# Side-chain edits in a minibinder designed against a Streptomyces HxlR-type protein

The site on the target, an HTH hxlR-type domain-containing protein from Streptomyces, posed a problem of mixed chemistry. Its helices, strands and loops placed charged groups, most of them basic, beside aliphatic and aromatic side chains. A binder had to cover nonpolar surface without leaving the neighbouring polar groups cut off from both water and partners.

Target sequence: MAACTTLPPLTADADLAAAFEVLGQKWNGIILHTLATRPARYGELRTAIRPISTKMLAARLRELVDAGLVTHAQLPPGPATYTLTADGRALLTALEHIRTWWQQRIPATPPIS

Starting 70-residue minibinder: NPIAEKIAYLRRELRRLRRRLAARGGLYLLAQGEGDEAYEGVPEETKNLVHDIRMVRWEIRKYQRRLRAQ

Co-folded model of the target and the binder:
């Protein structure tokens, strides 16, 4: 074939790009997965997700609340907790697929000795 | 108006949380940054109250912006 033919243009998927604006941030997937166990107070999340800093955890929680994946619930007479919304819980299925894939892969490991 | 009702609820919770933090002598922490050194030696419940207050303040501002946009 002497004449050039054009290839179809490459495009990034807009929905996937939007999802990874949230999931691509360090700690967000881990925070969501941790809250799957139960609602938690700020200090419980801080202890469970070491070595996240105080400032980083606060910023990530604001982002997750703003994205509609987590809510900060006042549960009188008890303390306020962070909980998954319905959207946050629905996202856990995707996170579990990622976790399962990681567990089953055979990573390239450098020689140990 | 559901947004205005939410703001009113959050303001009541903010007052309650601030009273609890004041009773623990922790109000000064609200003027400090969020870095880990700011919390050196601070009891765990006091730190939880500070973060709850900061989240509630942020939520009030979020809902106030939504109300003005209506």
């Amino acid at each position: 074939m002497a004449a050039c033919t054009t290839l179809p243009p490459l495009t990034a998927d807009a929905d996937l790009a939007a999802a990874f604006e949230v999931l691509g941030q360090k700690w967000n997937g881990i925070i969501l997965h941790t809250l799957a166990t139960r609602p938690a107070r700020y200090g419980e999340l801080r202890t469970a997700i070491r070595p996240i800093s105080t400032k980083m955890l606060a910023a990530r929680l604001r982002e997750l609340v703003d994205a509609g994946l987590v809510t900060h619930a006042q549960l009188p007479p008890g303390p306020a907790t962070y909980t998954l919304t319905a959207d946050g819980r629905a996202l856990l299925t995707a996170l579990e697929h990622i976790r399962t894939w990681w567990q089953q892969r055979i990573p390239a490991t450098p020689p140990i000795s | 108006n559901p947004i205005a009702e939410k703001i009113a609820y959050l303001r009541r919770e903010l007052r309650r949380l601030r009273r609890r933090l004041a009773a623990r002598g922790g109000l000064y922490l609200l003027a400090q940054g969020e870095g880990d050194e700011a919390y050196e030696g601070v009891p765990e419940e006091t730190k939880n109250l500070v973060h709850d207050i900061r989240m509630v303040r942020w939520e009030i501002r979020k809902y106030q912006r939504r109300l003005r946009a209506q």

All structures and changes in binding described here were computed, and none was confirmed experimentally. Each trial made an edit to the best design so far, termed the template.

## Trial 1. Methionine 55 to glutamine

Following the edit of methionine 55 to glutamine in binder helix 3, predicted binding was reduced. Met55 had rested against target Leu61, Arg62, His72 and Tyr82, spanning helix and strand residues. Glutamine retained His72 and Tyr82 and hydrogen-bonded to the latter, but lost Leu61 and Arg62, while binder Trp58 lost target Val65. The new bond apparently did not repay the lost packing, and the edit was discarded.

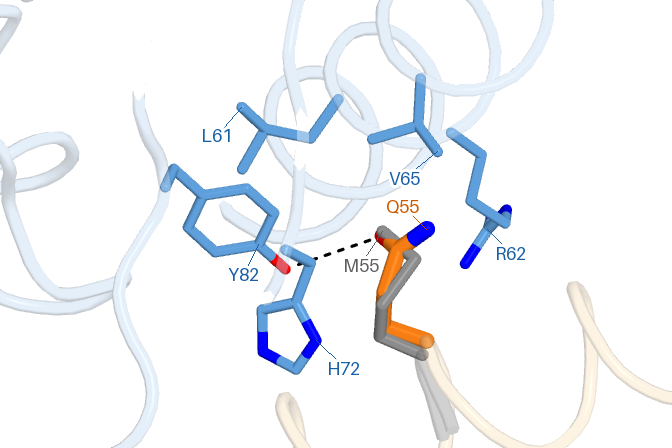
Methionine 55 (gray) to glutamine (orange), with target Leu61, Arg62, Val65, His72 and Tyr82 in blue. Throughout, dashed lines are the polar contacts of just the one model drawn; the text follows the consensus of the predictions, so the two can differ.

## Trial 2. Histidine 51 to leucine

The histidine 51 to leucine variant was predicted to bind far less strongly than the template. His51, in binder helix 3, had lain against target Tyr42. The variant could not be placed reliably on the target, so its contacts were unknown. A flat, polar ring may have suited the tyrosine in a way that a branched aliphatic group could not. Histidine was retained.

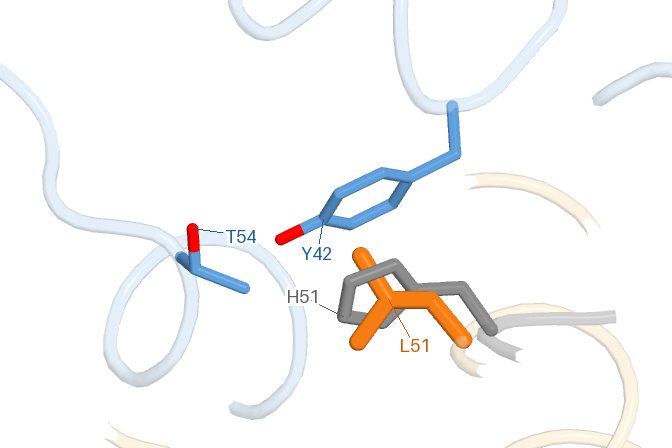
Histidine 51 to leucine, with target Tyr42 and Thr54.

## Trial 3. Aspartate 52 to leucine

Aspartate 52 to leucine was judged a large loss for predicted binding. Asp52, in binder helix 3, had formed a salt bridge with target Arg41 and had both touched and hydrogen-bonded to target His72. Leucine has a similar branched shape but offers neither charge nor hydrogen bonding, which plausibly explained why no dependable complex emerged. The template stood.

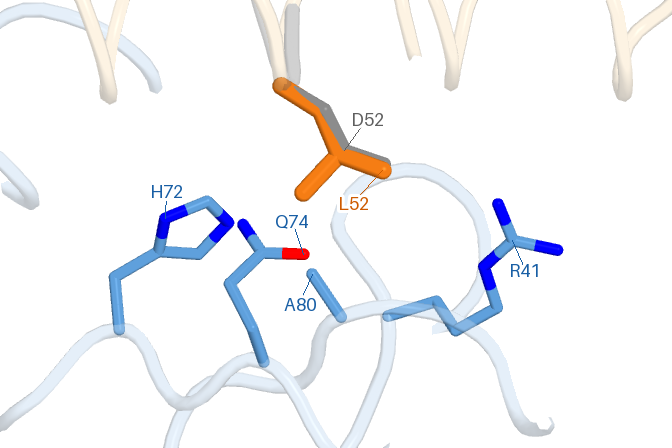
Aspartate 52 to leucine, overlaid on the template's pose, with target Arg41, His72, Gln74 and Ala80.

## Trial 4. Aspartate 52 to glutamine

Following the edit of aspartate 52 to glutamine, computed binding was greatly reduced. Glutamine could in principle hydrogen-bond to target His72, but it is longer than aspartate and cannot form a salt bridge with target Arg41. The variant's placement was uncertain, and it was set aside. Polarity alone seemed insufficient here.

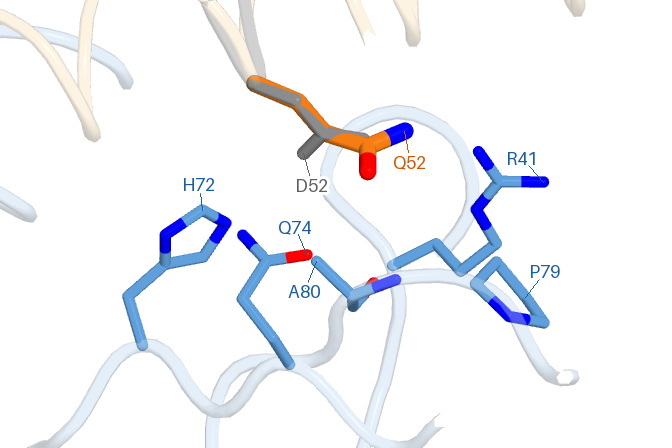
Aspartate 52 to glutamine, overlaid on the template's pose, with target Arg41, His72, Gln74, Pro79 and Ala80.

## Trial 5. Aspartate 52 to histidine

The aspartate 52 to histidine variant was expected to bind much more weakly than the template. Again the model gave no trustworthy arrangement of the chains. A bulkier, mostly neutral ring was probably a poor substitute for a compact carboxylate beside target Arg41 and His72, and aspartate was kept.

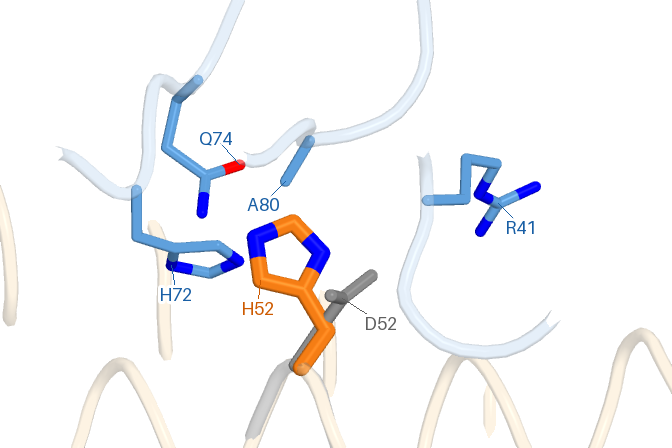
Aspartate 52 to histidine, overlaid on the template's pose, with target Arg41, His72, Gln74 and Ala80.

## Trial 6. Arginine 54 to phenylalanine

Arginine 54 to phenylalanine was judged about neutral for predicted binding. Arg54, in binder helix 3, had made no persistent target contact, and phenylalanine only grazed target Arg62. Binder Met55 exchanged target Leu61 for Val65, and binder Lys47 approached the likewise positive target Arg46. The ring presumably buried too little surface to matter, and it was not adopted.

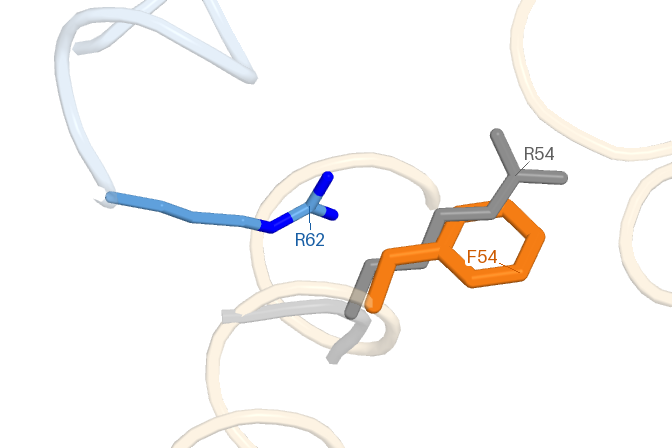
Arginine 54 to phenylalanine, with target Arg62.

## Trial 7. Tryptophan 58 to serine

Following the edit of tryptophan 58 to serine, predicted binding fell sharply. Trp58, in binder helix 3, had covered Arg62, Val65 and Asp66 on a target helix, whereas the variant had no well-defined binding mode. Serine was probably too small and polar to replace that broad packing surface. The edit was rejected.

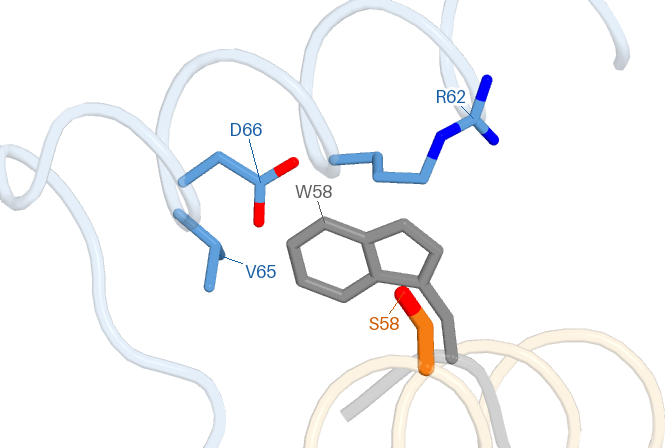
Tryptophan 58 to serine, with target Arg62, Val65 and Asp66.

## Trial 8. Aspartate 36 to threonine

The aspartate 36 to threonine variant was computed to bind less strongly than the template. From a binder loop, Asp36 had formed a salt bridge with target Arg46 and hydrogen bonds with the backbone and side chain of target Thr54. Threonine held no lasting contact, and the salt bridge from binder Glu34 to target Arg62 also disappeared. Binder Glu44 paired with target Arg46 instead, although binder Lys47 brought a like charge near that arginine. This rearrangement seemingly could not replace the loop's anchoring, so Asp36 stayed.

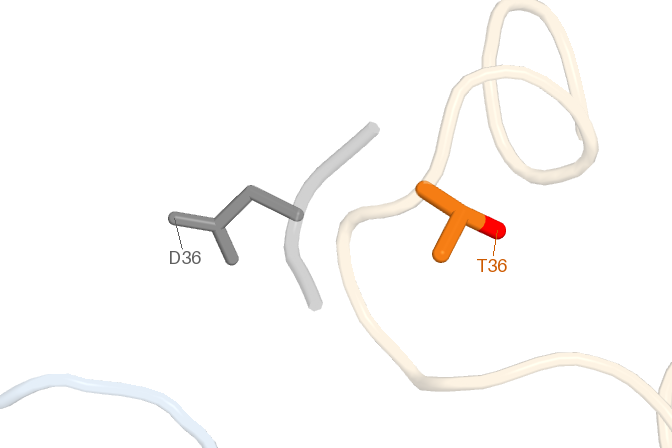
Aspartate 36 to threonine, with the template overlaid on the variant's pose and no target residue near enough to draw.

## Trial 9. Glutamate 59 to aspartate

Glutamate 59 to aspartate counted as a loss for modelled binding. Glu59, in binder helix 3, had only brushed target His72, and the shorter aspartate made no sustained contact. Elsewhere, binder Asp52 lost its salt bridge to target Arg41 and its hydrogen bond to His72, binder Glu13 left target Gln74, and binder Lys47 neared target Arg46. The penalty may therefore have been indirect. The template was unchanged.

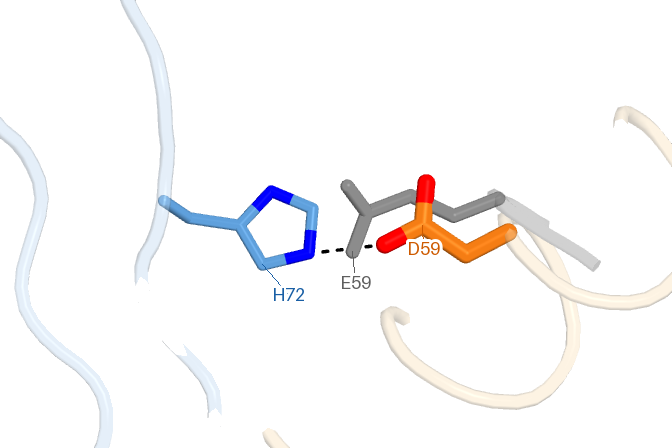
Glutamate 59 to aspartate, with target His72.

## Trial 10. Methionine 55 to leucine

Following the edit of methionine 55 to leucine, predicted binding was weakened. Leucine preserved packing against target Arg62, His72 and Tyr82 but not Leu61, and binder Glu13 lost target Gln74. Since polar glutamine and nonpolar leucine both fell short, the position appeared to favor methionine's combination of reach, flexibility and hydrophobicity. Methionine was retained.

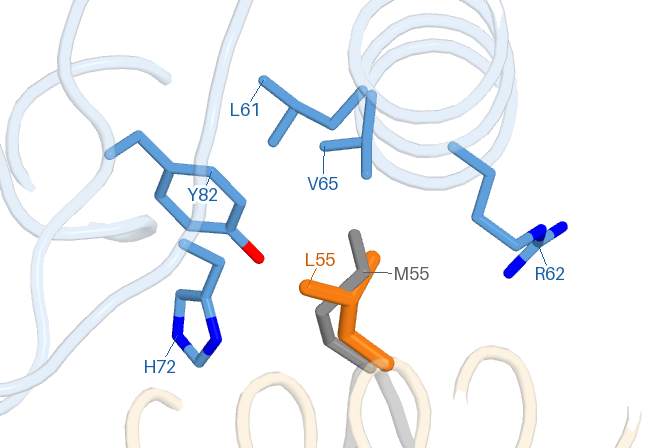
Methionine 55 to leucine, with target Leu61, Arg62, Val65, His72 and Tyr82.

## Trial 11. Glutamate 59 to tyrosine

The glutamate 59 to tyrosine variant was predicted to bind less strongly than the template. Tyrosine traded a marginal contact with target His72 for packing against target Val65. However, binder Asp52 lost its salt bridge to target Arg41 and its packing against His72, binder Glu13 left target Gln74, and binder Lys47 approached target Arg46. As with aspartate at this position, disturbance of Asp52 was a possible cause. The edit was dropped.

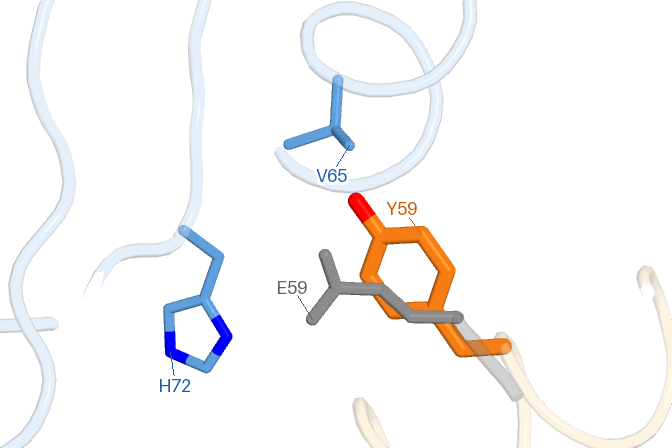
Glutamate 59 to tyrosine, with target Val65 and His72.

## Trial 12. Aspartate 52 to methionine

Aspartate 52 to methionine was judged a severe setback for computed binding. The aspartate's links to target Arg41 and His72 gave way to a complex too uncertain to interpret, and the template stood. Branched, amide, aromatic and flexible replacements had all fared badly, suggesting a need for a short, negatively charged side chain.

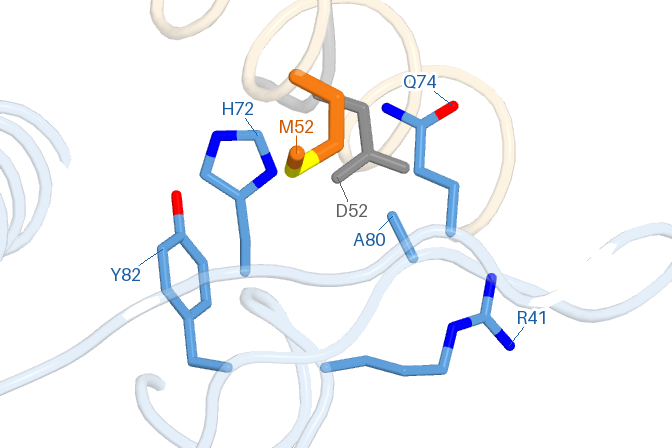
Aspartate 52 to methionine, with target Arg41, His72, Gln74, Ala80 and Tyr82.

## Trial 13. Lysine 62 to methionine

Following the edit of lysine 62 to methionine, predicted binding was enhanced. Lys62, in binder helix 3, had scarcely reached target Val65 and Asp66 and had formed no salt bridge with the aspartate. Methionine settled against Asp66, and binder Arg66 gained a hydrogen bond to that target residue's backbone. An uncharged chain is less costly to remove from water, which may have let this end of the helix sit closer. The variant became the template.

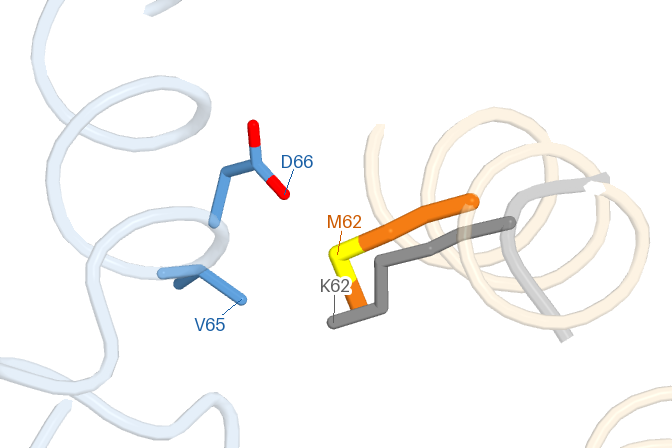
Lysine 62 to methionine, with target Val65 and Asp66.

## Trial 14. Glutamate 59 to methionine

The glutamate 59 to methionine variant was expected to bind about as strongly as the new template. In that template, binder Glu59 hydrogen-bonded to target His72. Methionine leaned on target Val65 instead, and binder Glu13 lost target Gln74. Gains and losses appeared to cancel, and, unlike the earlier edits at position 59, this one left the contacts of binder Asp52 intact. It was not carried forward.

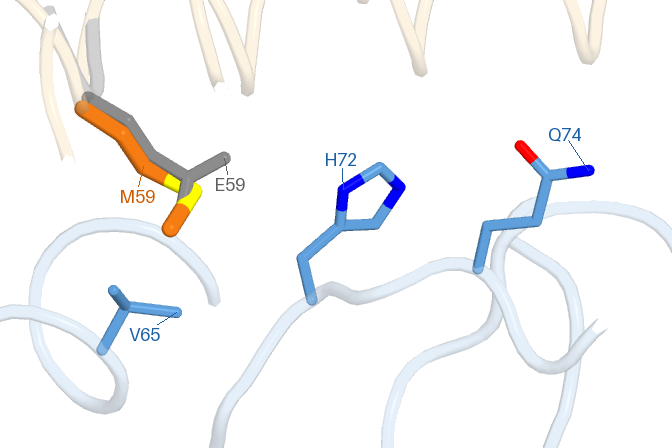
Glutamate 59 to methionine, with target Val65, His72 and Gln74.

## Trial 15. Tyrosine 9 to histidine

Tyrosine 9 to histidine counted as roughly neutral for predicted binding. Tyr9, in binder helix 1, had lain against target Gln74 and hydrogen-bonded to its backbone, whereas histidine made no stable contact. Binder Glu13 also lost Gln74, and binder Glu59 exchanged its hydrogen bond to target His72 for packing against Val65. The helix 1 contacts thus seemed to contribute little. The template kept tyrosine.

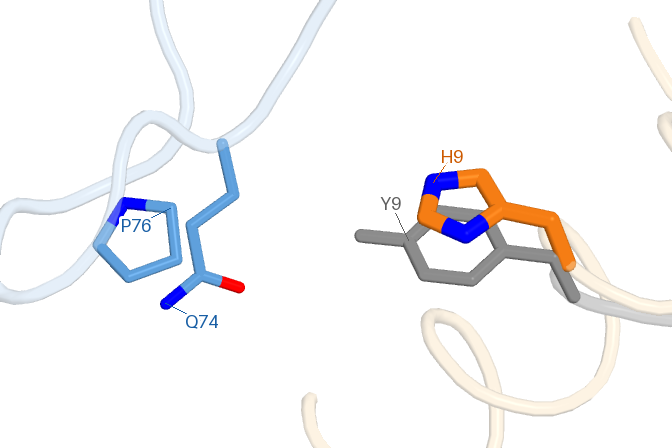
Tyrosine 9 to histidine, with target Gln74 and Pro76.

## Trial 16. Tryptophan 58 to phenylalanine

Following the edit of tryptophan 58 to phenylalanine, modelled binding was strengthened. The smaller ring stayed against target Arg62 and Asp66 but gave up Val65, so the contacts alone did not explain the gain. Taken with the serine result, this suggested that an aromatic face was useful but that the full bulk of tryptophan was unnecessary, at least beside binder Met62. The variant became the template.

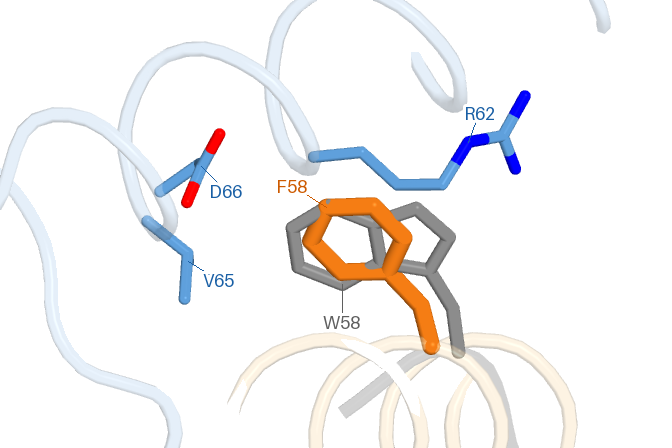
Tryptophan 58 to phenylalanine, with target Arg62, Val65 and Asp66.

## Trial 17. Alanine 31 to asparagine

The alanine 31 to asparagine variant was predicted to bind about as strongly as the template. Neither side chain at this position in binder helix 2 engaged the target consistently, which probably accounted for the lack of effect. Alanine was kept.

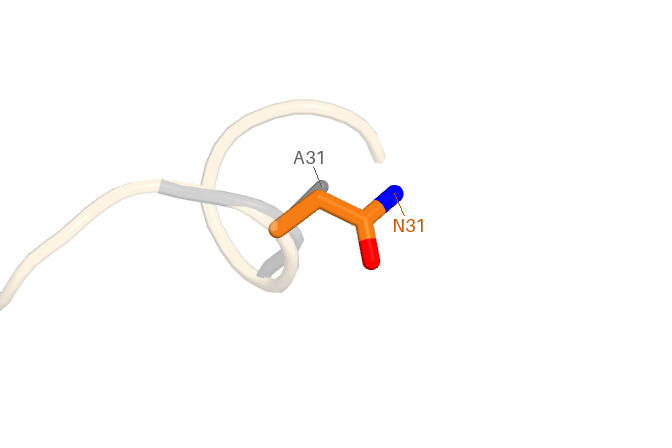
Alanine 31 to asparagine, with no target residue near enough to draw.

## The resulting design and the target's preferences

The best design carried lysine 62 to methionine and tryptophan 58 to phenylalanine. It was predicted to bind far better than the starting design, and its interface was modelled with confidence.

Final sequence: NPIAEKIAYLRRELRRLRRRLAARGGLYLLAQGEGDEAYEGVPEETKNLVHDIRMVRFEIRMYQRRLRAQ

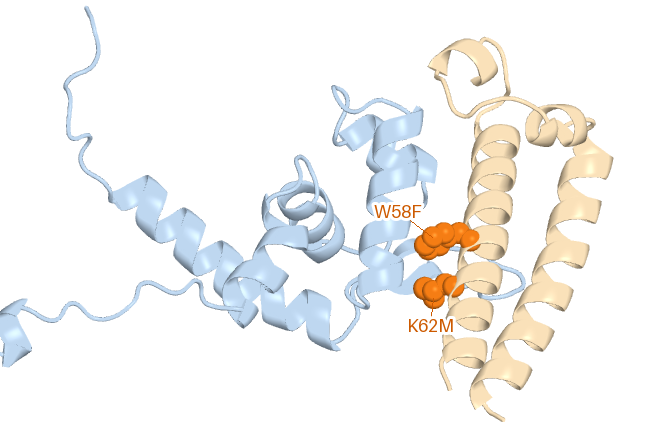
The final complex, with the target in pale blue, the binder in pale orange and the edited side chains, Phe58 and Met62, as orange spheres.

The predictions favored an interface carried mainly by binder helix 3. Its polar portion called for a short acid at position 52, facing target Arg41 and His72, and for histidine over leucine at position 51, against target Tyr42. Farther along, nonpolar side chains were preferred: a long, flexible methionine at 55 among target Leu61, Arg62, Val65, His72 and Tyr82, a compact aromatic ring at 58 over target Arg62 and Asp66, and methionine at 62 against target Val65 and Asp66.

In the binder loop, aspartate was favored at 36 to engage target Arg46 and Thr54. Salt bridges also joined binder Glu34, Glu45 and Arg66 to target Arg62, Arg41 and Asp66, respectively, although no edit tested them directly.

The predictions argued against removing the acid at binder position 36 or 52, losing the ring at 51 or 58, or placing a polar or shorter, branched residue at 55. They also disfavored aspartate and tyrosine at 59, both of which coincided with disruption of the contacts made by binder Asp52.